# Nanobody variants against a Citrobacter LexA family regulator

The target was a LexA family transcriptional regulator from Citrobacter.

Target sequence: MTKLTDRQQEVLDMLISWQKQYGFPPTNQELATTLGCRSVNTITGHLRALERKGVITINRGIARGIRINTASTDSEAVELLQALLAGEENARLRAIFYLRERGIRV

Starting nanobody (both chains are numbered sequentially): EVQLVESGGGLVQAGGSLRLSCAASGSTLKDDSNRWYRQAPGKQRELVASISSRGVIFYVDSVKGRFTISRDNAENTLYLQMNSLKPEDTAVYYCKDRPGDDDDTAYWGQGTQVTVSS

Co-folded model of the target and the binder:
């Protein structure tokens, strides 16, 4: 299990909470603003560190391209299906975004 | 040394209100990123609300519209106003202070118990 610094854990926690609340990941600017960073470059550095540690994947070719990695690709799909079955408010939007990230038309 | 002391917890009926305080010494909260976390028995500590050094506020979905985070810069105190409390809000509530963007150092309070009965 990869160890995160306290600041990296705060960034990851915000990514998780944001995606659960809104159904899609934040932009780098939104993340910097919410976390109180004075520079978007600071957030970029934290995100690169999280990516190097395998915790997220950044798709630089799309808007809102931050994806939180799970232990396997099936894990994330299962969590989305569970969220949909549980009736979580933003589960449908999360599922749509998940499929679009992978090039699947929705 | 940086010290954060939470207070204001207690037992309250569902639908009631409490105001938590986090008094800070050794740091200046207005210059820092400040957060409230909570930990229910047998669960992981979770973010509740945050206020950045620039005053930008974020709430997790489960508390949005019911809880209000604020900061009194003159008293160097962070607040969490909790309205319309539910039994699922029962937890130990912690404040956290982070002085710098790139600094991995953060400070935690000892926690204050909030118990919401039905």
């Amino acid at each position: 299990m990869t160890k995160l610094t306290d600041r990296q854990q705060e960034v990851l926690d915000m990514l998780i909470s944001w995606q659960k609340q809104y159904g899609f990941p934040p932009t780098n600017q939104e993340l910097a603003t919410t976390l109180g960073c004075r520079s978007v470059n600071t957030i970029t550095g934290h995100l690169r560190a999280l990516e190097r540690k395998g915790v997220i994947t950044i798709n630089r070719g799309i808007a809102r391209g931050i994806r939180i990695n799970t232990a396997s690709t099936d894990s994330e799909a299962v969590e989305l299906l569970q969220a949909l079955l549980a009736g979580e408010e933003n589960a449908r939007l999360r599922a749509i975004f998940y499929l679009r990230e992978r090039g699947i038309r929705v | 040394e940086v010290q954060l002391v939470e207070s204001g917890g207690g037992l309250v009926q569902a639908g009631g209100s409490l105001r938590l305080s986090c008094a800070a010494s050794g740091s200046t909260l207005k210059d820092d990123s400040n957060r409230w976390y909570r930990q229910a028995p047998g669960k992981q500590r979770e973010l509740v609300a945050s206020i950045s050094s620039r005053g930008v506020i974020f709430y997790v979905d489960s508390v949005k519209g019911r809880f209000t985070i604020s900061r009194d810069n003159a008293e160097n105190t962070l607040y969490l106003q909790m309205n319309s409390l539910k039994p699922e809000d029962t937890a130990v509530y912690y404040c956290k202070d982070r002085p710098g963007d790139d600094d991995d150092t953060a400070y935690w309070g000892q926690g204050t118990q909030v118990t919401v009965s039905s």

All structures and binding effects here were model predictions, and experiments might show something different.

Mutant 1. R98Y replaced a CDR3 arginine of the starting binder, the initial reference. R98 formed salt bridges with target D6 and E10 and lay against target R7, despite their like charge. As long as R98Y was included, the binder was predicted to fall far short of the reference. No reliable complex emerged, probably because the salt bridges were lost with nothing to replace them.

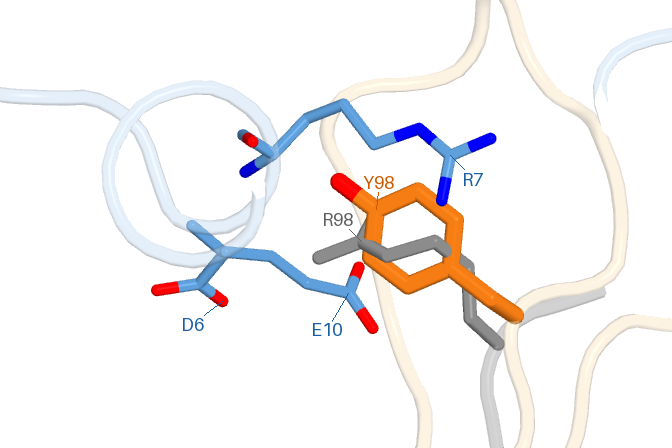
R98Y with target D6, R7 and E10, showing the old side chain in gray, the new one in orange and target residues in blue. Throughout, dashed lines are the polar contacts of just the one model drawn; some don't hold up in repeat predictions, and the text doesn't count them.

Mutant 2. S33I changed a CDR1 serine that only grazed target L35. What the edit did, basically, was sharply reduce predicted binding. The binder could not be placed with confidence, suggesting that a bulkier, branched side chain did not fit there.

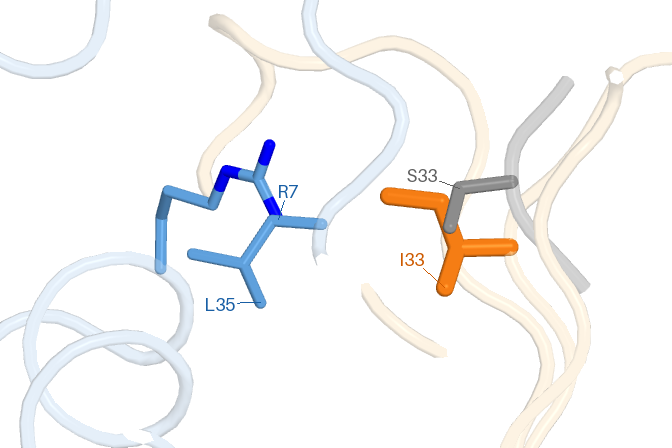
S33I with target R7 and L35.

Mutant 3. R98E reversed the charge of the binder arginine that paired with target D6 and E10. When it was introduced, predicted binding stayed about the same, and the reference was retained. The binder shifted, and E98 formed a salt bridge with target R7. Binder R35 left target E10 for the backbone of target L35, binder Y37 hydrogen-bonded to E10 instead, and binder F58 lost target W18. With both charges available on this patch, the new pairings apparently offset the losses.

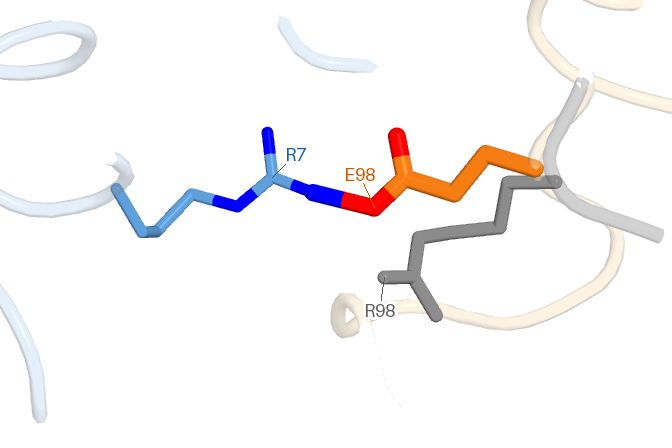
R98E with target R7, the old binder superimposed on the new pose.

Mutant 4. D104N neutralized a CDR3 aspartate that touched and hydrogen-bonded to target T5. With this edit included, the binder was predicted to track the reference closely, and it was not kept. N104 only brushed target T5 and D6, so the original hydrogen bond probably contributed little.

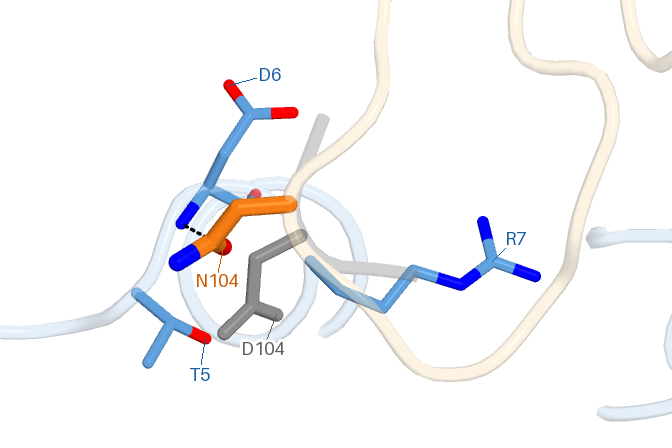
D104N with target T5, D6 and R7.

Mutant 5. R98Q put a neutral amide in place of the binder arginine bridging target D6 and E10. Its effect was a large drop in predicted binding. The modelled placement was uncertain. Glutamine can form a salt bridge with neither those acids nor target R7, which may explain why it fared worse than glutamate.

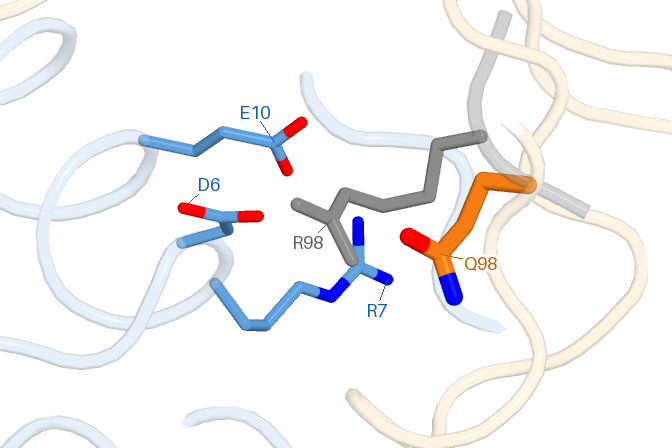
R98Q with target D6, R7 and E10.

Mutant 6. K96T removed the other CDR3 side chain that formed salt bridges with target D6 and E10. Once it was introduced, predicted binding weakened greatly. No dependable pose was found. Short, uncharged threonine presumably could not stand in for lysine at the acidic pair.

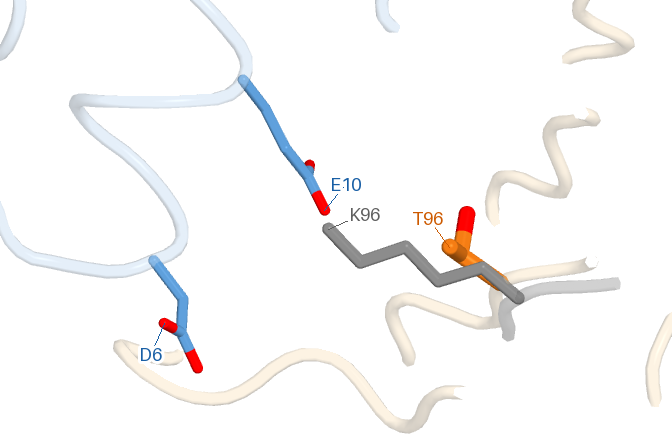
K96T with target D6 and E10.

Mutant 7. R98K kept the binder's positive charge at the position facing target D6, R7 and E10. As long as it was present, the binder was expected to underperform the reference by a wide margin. The complex was poorly defined. Positive charge alone seemed insufficient, perhaps because lysine lacks the broad guanidinium group that lets arginine engage two acids.

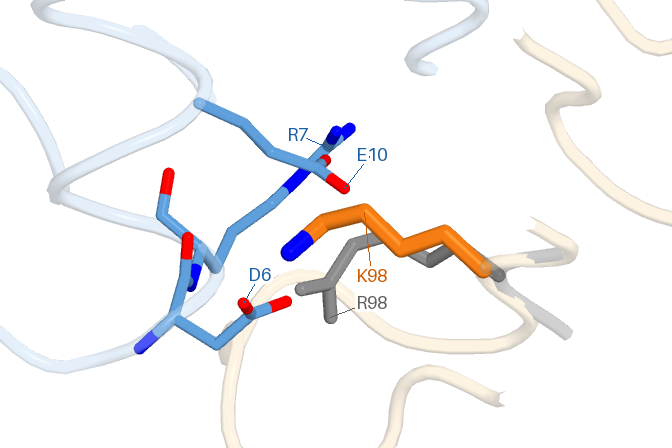
R98K superimposed on the earlier design's pose, with target D6, R7 and E10.

Mutant 8. R98L placed a hydrophobic side chain where the binder arginine rested against target R7 and E10 and paired with the two acids. What it did was cut predicted binding severely. No trustworthy pose resulted, suggesting that nonpolar contact could not replace charge pairing here.

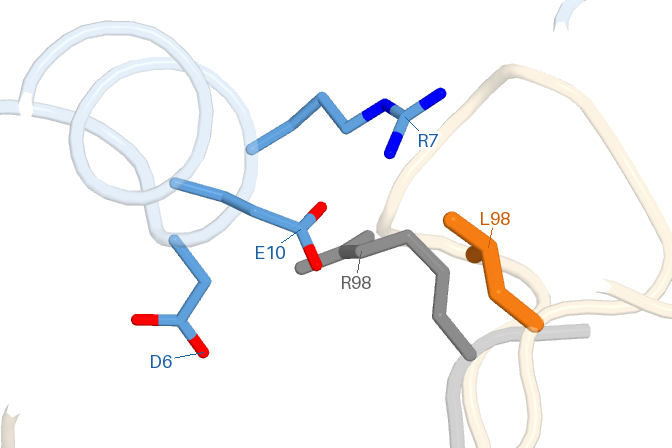
R98L with target D6, R7 and E10.

Mutant 9. Y59G removed a CDR2 aromatic side chain at a position in marginal contact with target Q21. When it was introduced, predicted binding improved, and this mutant became the reference. G59 still only skimmed Q21. Elsewhere, binder Y37 gained packing and a hydrogen bond with target D13, and binder E46 a salt bridge with target K20, while binder D101 lost hydrogen bonds to target R38 and H46. Glycine may have let the framework settle closer to the target helix.

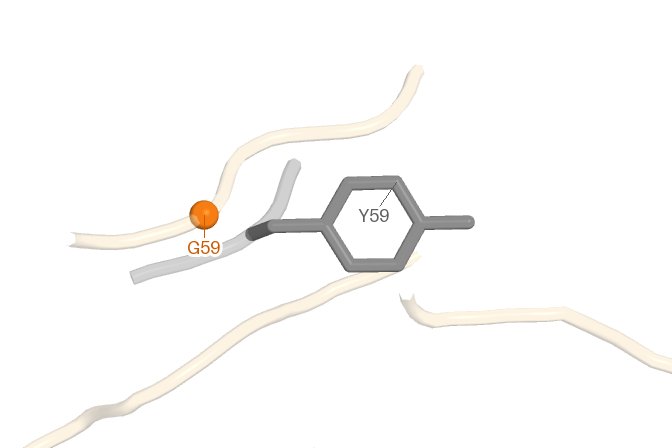
Y59G, with no target residue near enough to be drawn.

Mutant 10. F58M replaced the CDR2 phenylalanine nestled among target M14, S17, W18, Q21, Y22 and T34. With the edit included, the binder was predicted to trail far behind the reference. Methionine reached only M14, W18 and T34, and binder L47 lost its backbone hydrogen bond to target S17. A slender, flexible chain probably covered this surface less well than a flat ring.

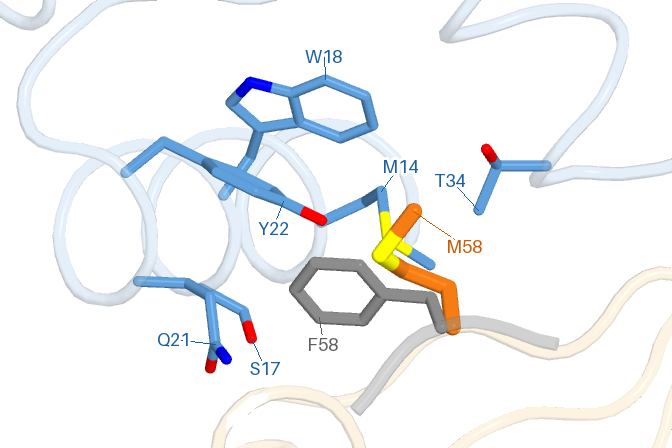
F58M with target M14, S17, W18, Q21, Y22 and T34.

Mutant 11. D103S changed a CDR3 aspartate that had no persistent contact with the target. What the edit did was boost predicted binding, and it was carried forward with Y59G. Serine made no lasting contact either, and binder K96 lost its packing against target E10. The contacts did not explain the gain.

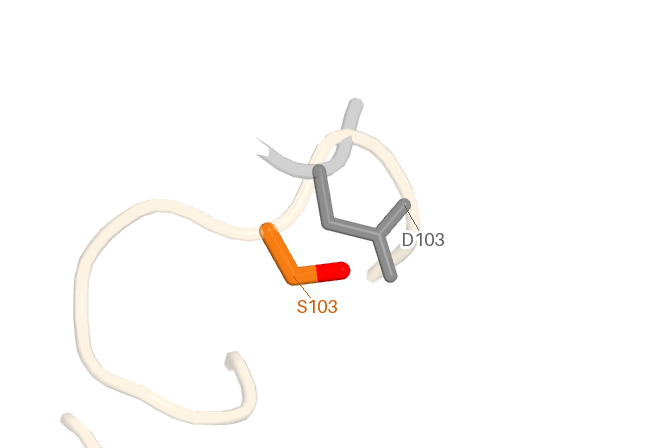
D103S, the old binder superimposed on the new pose, with no target residue near enough to be drawn.

Mutant 12. A106G removed the methyl group of a CDR3 alanine that lightly touched target D6. Once it was introduced, predicted binding weakened. G106 nevertheless gained a backbone hydrogen bond to D6, and binder K96 again lay against target E10. These gains left the result unexplained, although glycine may have made the loop costlier to order.

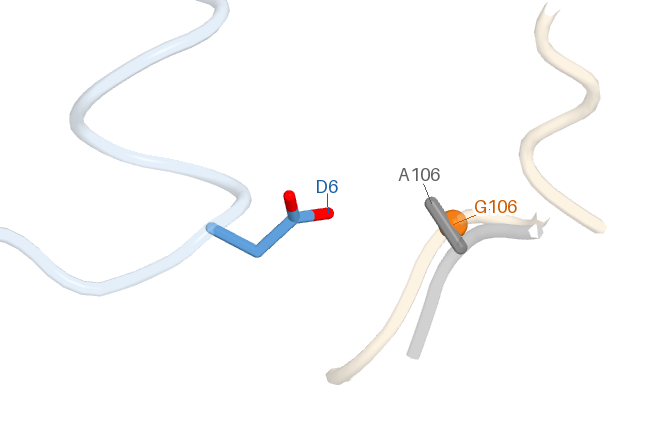
A106G with target D6.

Mutant 13. F58I substituted a branched aliphatic side chain for the binder ring contacting target M14, S17, W18, Q21, Y22 and T34. As long as it was included, the binder was predicted to do far worse than the reference. Like methionine, isoleucine kept only M14, W18 and T34, and binder L47 lost its hold on target S17. New contacts from binder D101 to target C37 and R38, and from binder D102 to target T42, did not compensate. The site appeared to need the ring's breadth as well as its hydrophobicity.

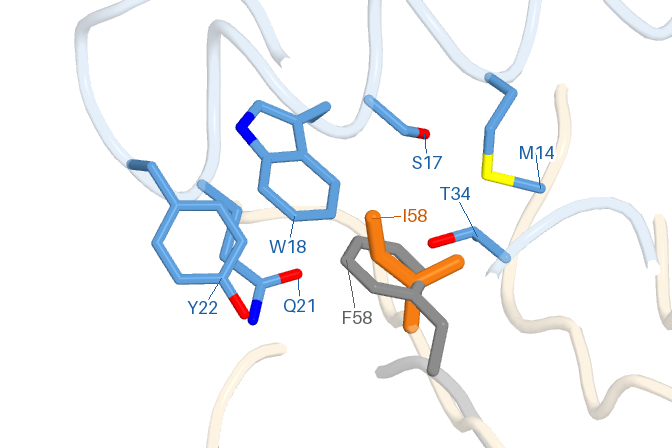
F58I with target M14, S17, W18, Q21, Y22 and T34.

Mutant 14. D102H replaced a CDR3 aspartate that grazed target R7 and C37. Its effect was to reduce predicted binding. Histidine found no stable partner on the target. It may have given up a weak attraction to R7 without adding any packing.

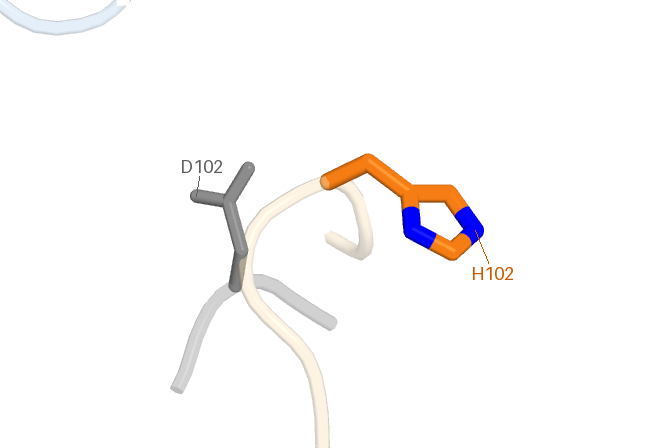
D102H, the old binder superimposed on the new pose, with no target residue near enough to be drawn.

Mutant 15. S52T added a methyl group to a CDR2 serine in faint contact with target T33, T34 and G36. When it was introduced, predicted binding remained about level, and the reference stood. T52 rested against target G36, while contact with target T34 passed from binder F58 to binder V56, apparently an even trade.

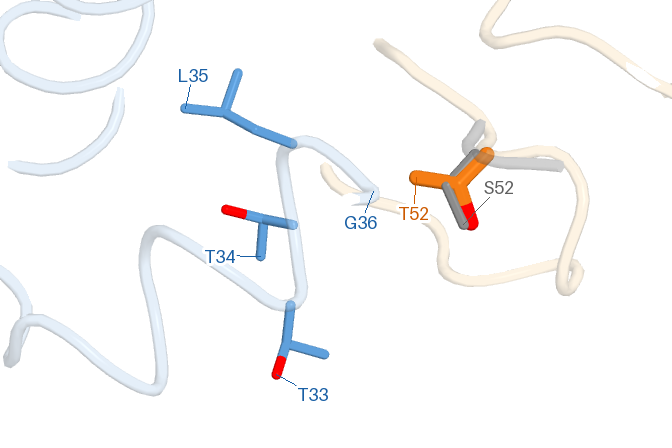
S52T with target T33, T34, L35 and G36.

Mutant 16. R98I exchanged the binder arginine paired with target D6 and E10 for a branched, nonpolar residue. With it included, the binder was expected to lag far behind the reference. As with the other uncharged replacements, no convincing complex was obtained, probably for lack of a salt bridge at this position.

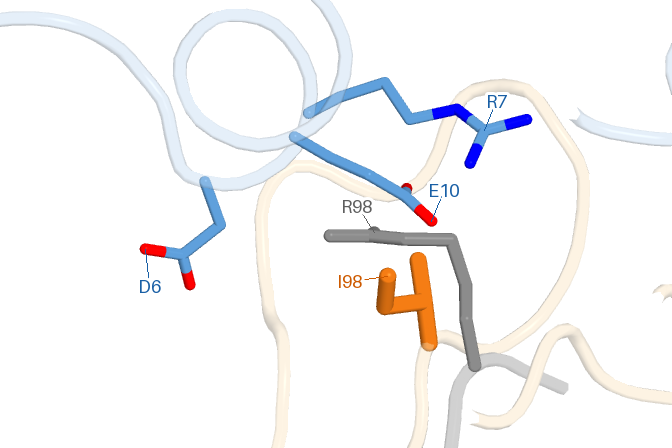
R98I with target D6, R7 and E10.

Mutant 17. D102W put a large aromatic side chain in place of the binder aspartate that brushed target R7 and C37. What it did was strengthen predicted binding, and the edit was kept. W102 packed against target R7, E10, V11, L35, C37, I43 and H46, hydrogen-bonding to H46 and, through its backbone, to R7. Binder S33 and R35 gained hydrogen bonds to the backbone of target L35, while binder D101 lost contact with target G36. The indole probably filled a partly hydrophobic pocket that the smaller, more polar aspartate and histidine could not.

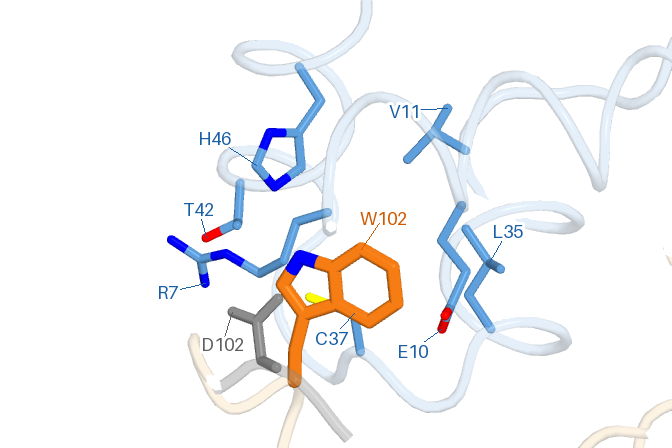
D102W with target R7, E10, V11, L35, C37, T42 and H46.

The best design overall combined Y59G, D103S and D102W. Its interface was modelled with confidence, and it was predicted to bind far better than the starting nanobody.

Final sequence: EVQLVESGGGLVQAGGSLRLSCAASGSTLKDDSNRWYRQAPGKQRELVASISSRGVIFGVDSVKGRFTISRDNAENTLYLQMNSLKPEDTAVYYCKDRPGDWSDTAYWGQGTQVTVSS

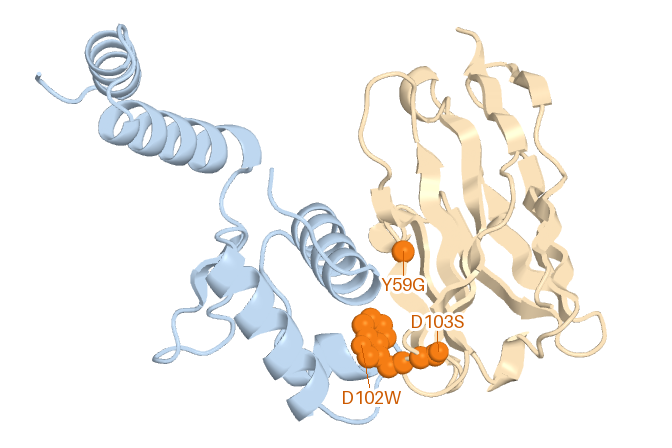
The whole final complex, with the target in pale blue, the binder in pale orange and side chains differing from the start as orange spheres.

The predictions favored three anchors on the binder. The first was K96 and R98 opposite target D6 and E10, with binder R35 also pairing with E10. Of the replacements for R98, only glutamate held level, in a shifted pose that engaged target R7. The second was the aromatic ring of F58 on the surface around target M14, W18 and Y22. The third was tryptophan at 102, among target V11, L35, I43 and H46. Around these, the predictions favored glycine at binder 59, which came with framework contacts to target D13 and K20, and serine at binder 103. Conservative edits at binder 52 and 104 made little difference.

The binder edits to avoid, by these predictions, were lysine or uncharged residues at 98, threonine at 96, nonaromatic hydrophobic residues at 58, isoleucine in place of the small serine at 33, histidine at 102 and glycine at 106.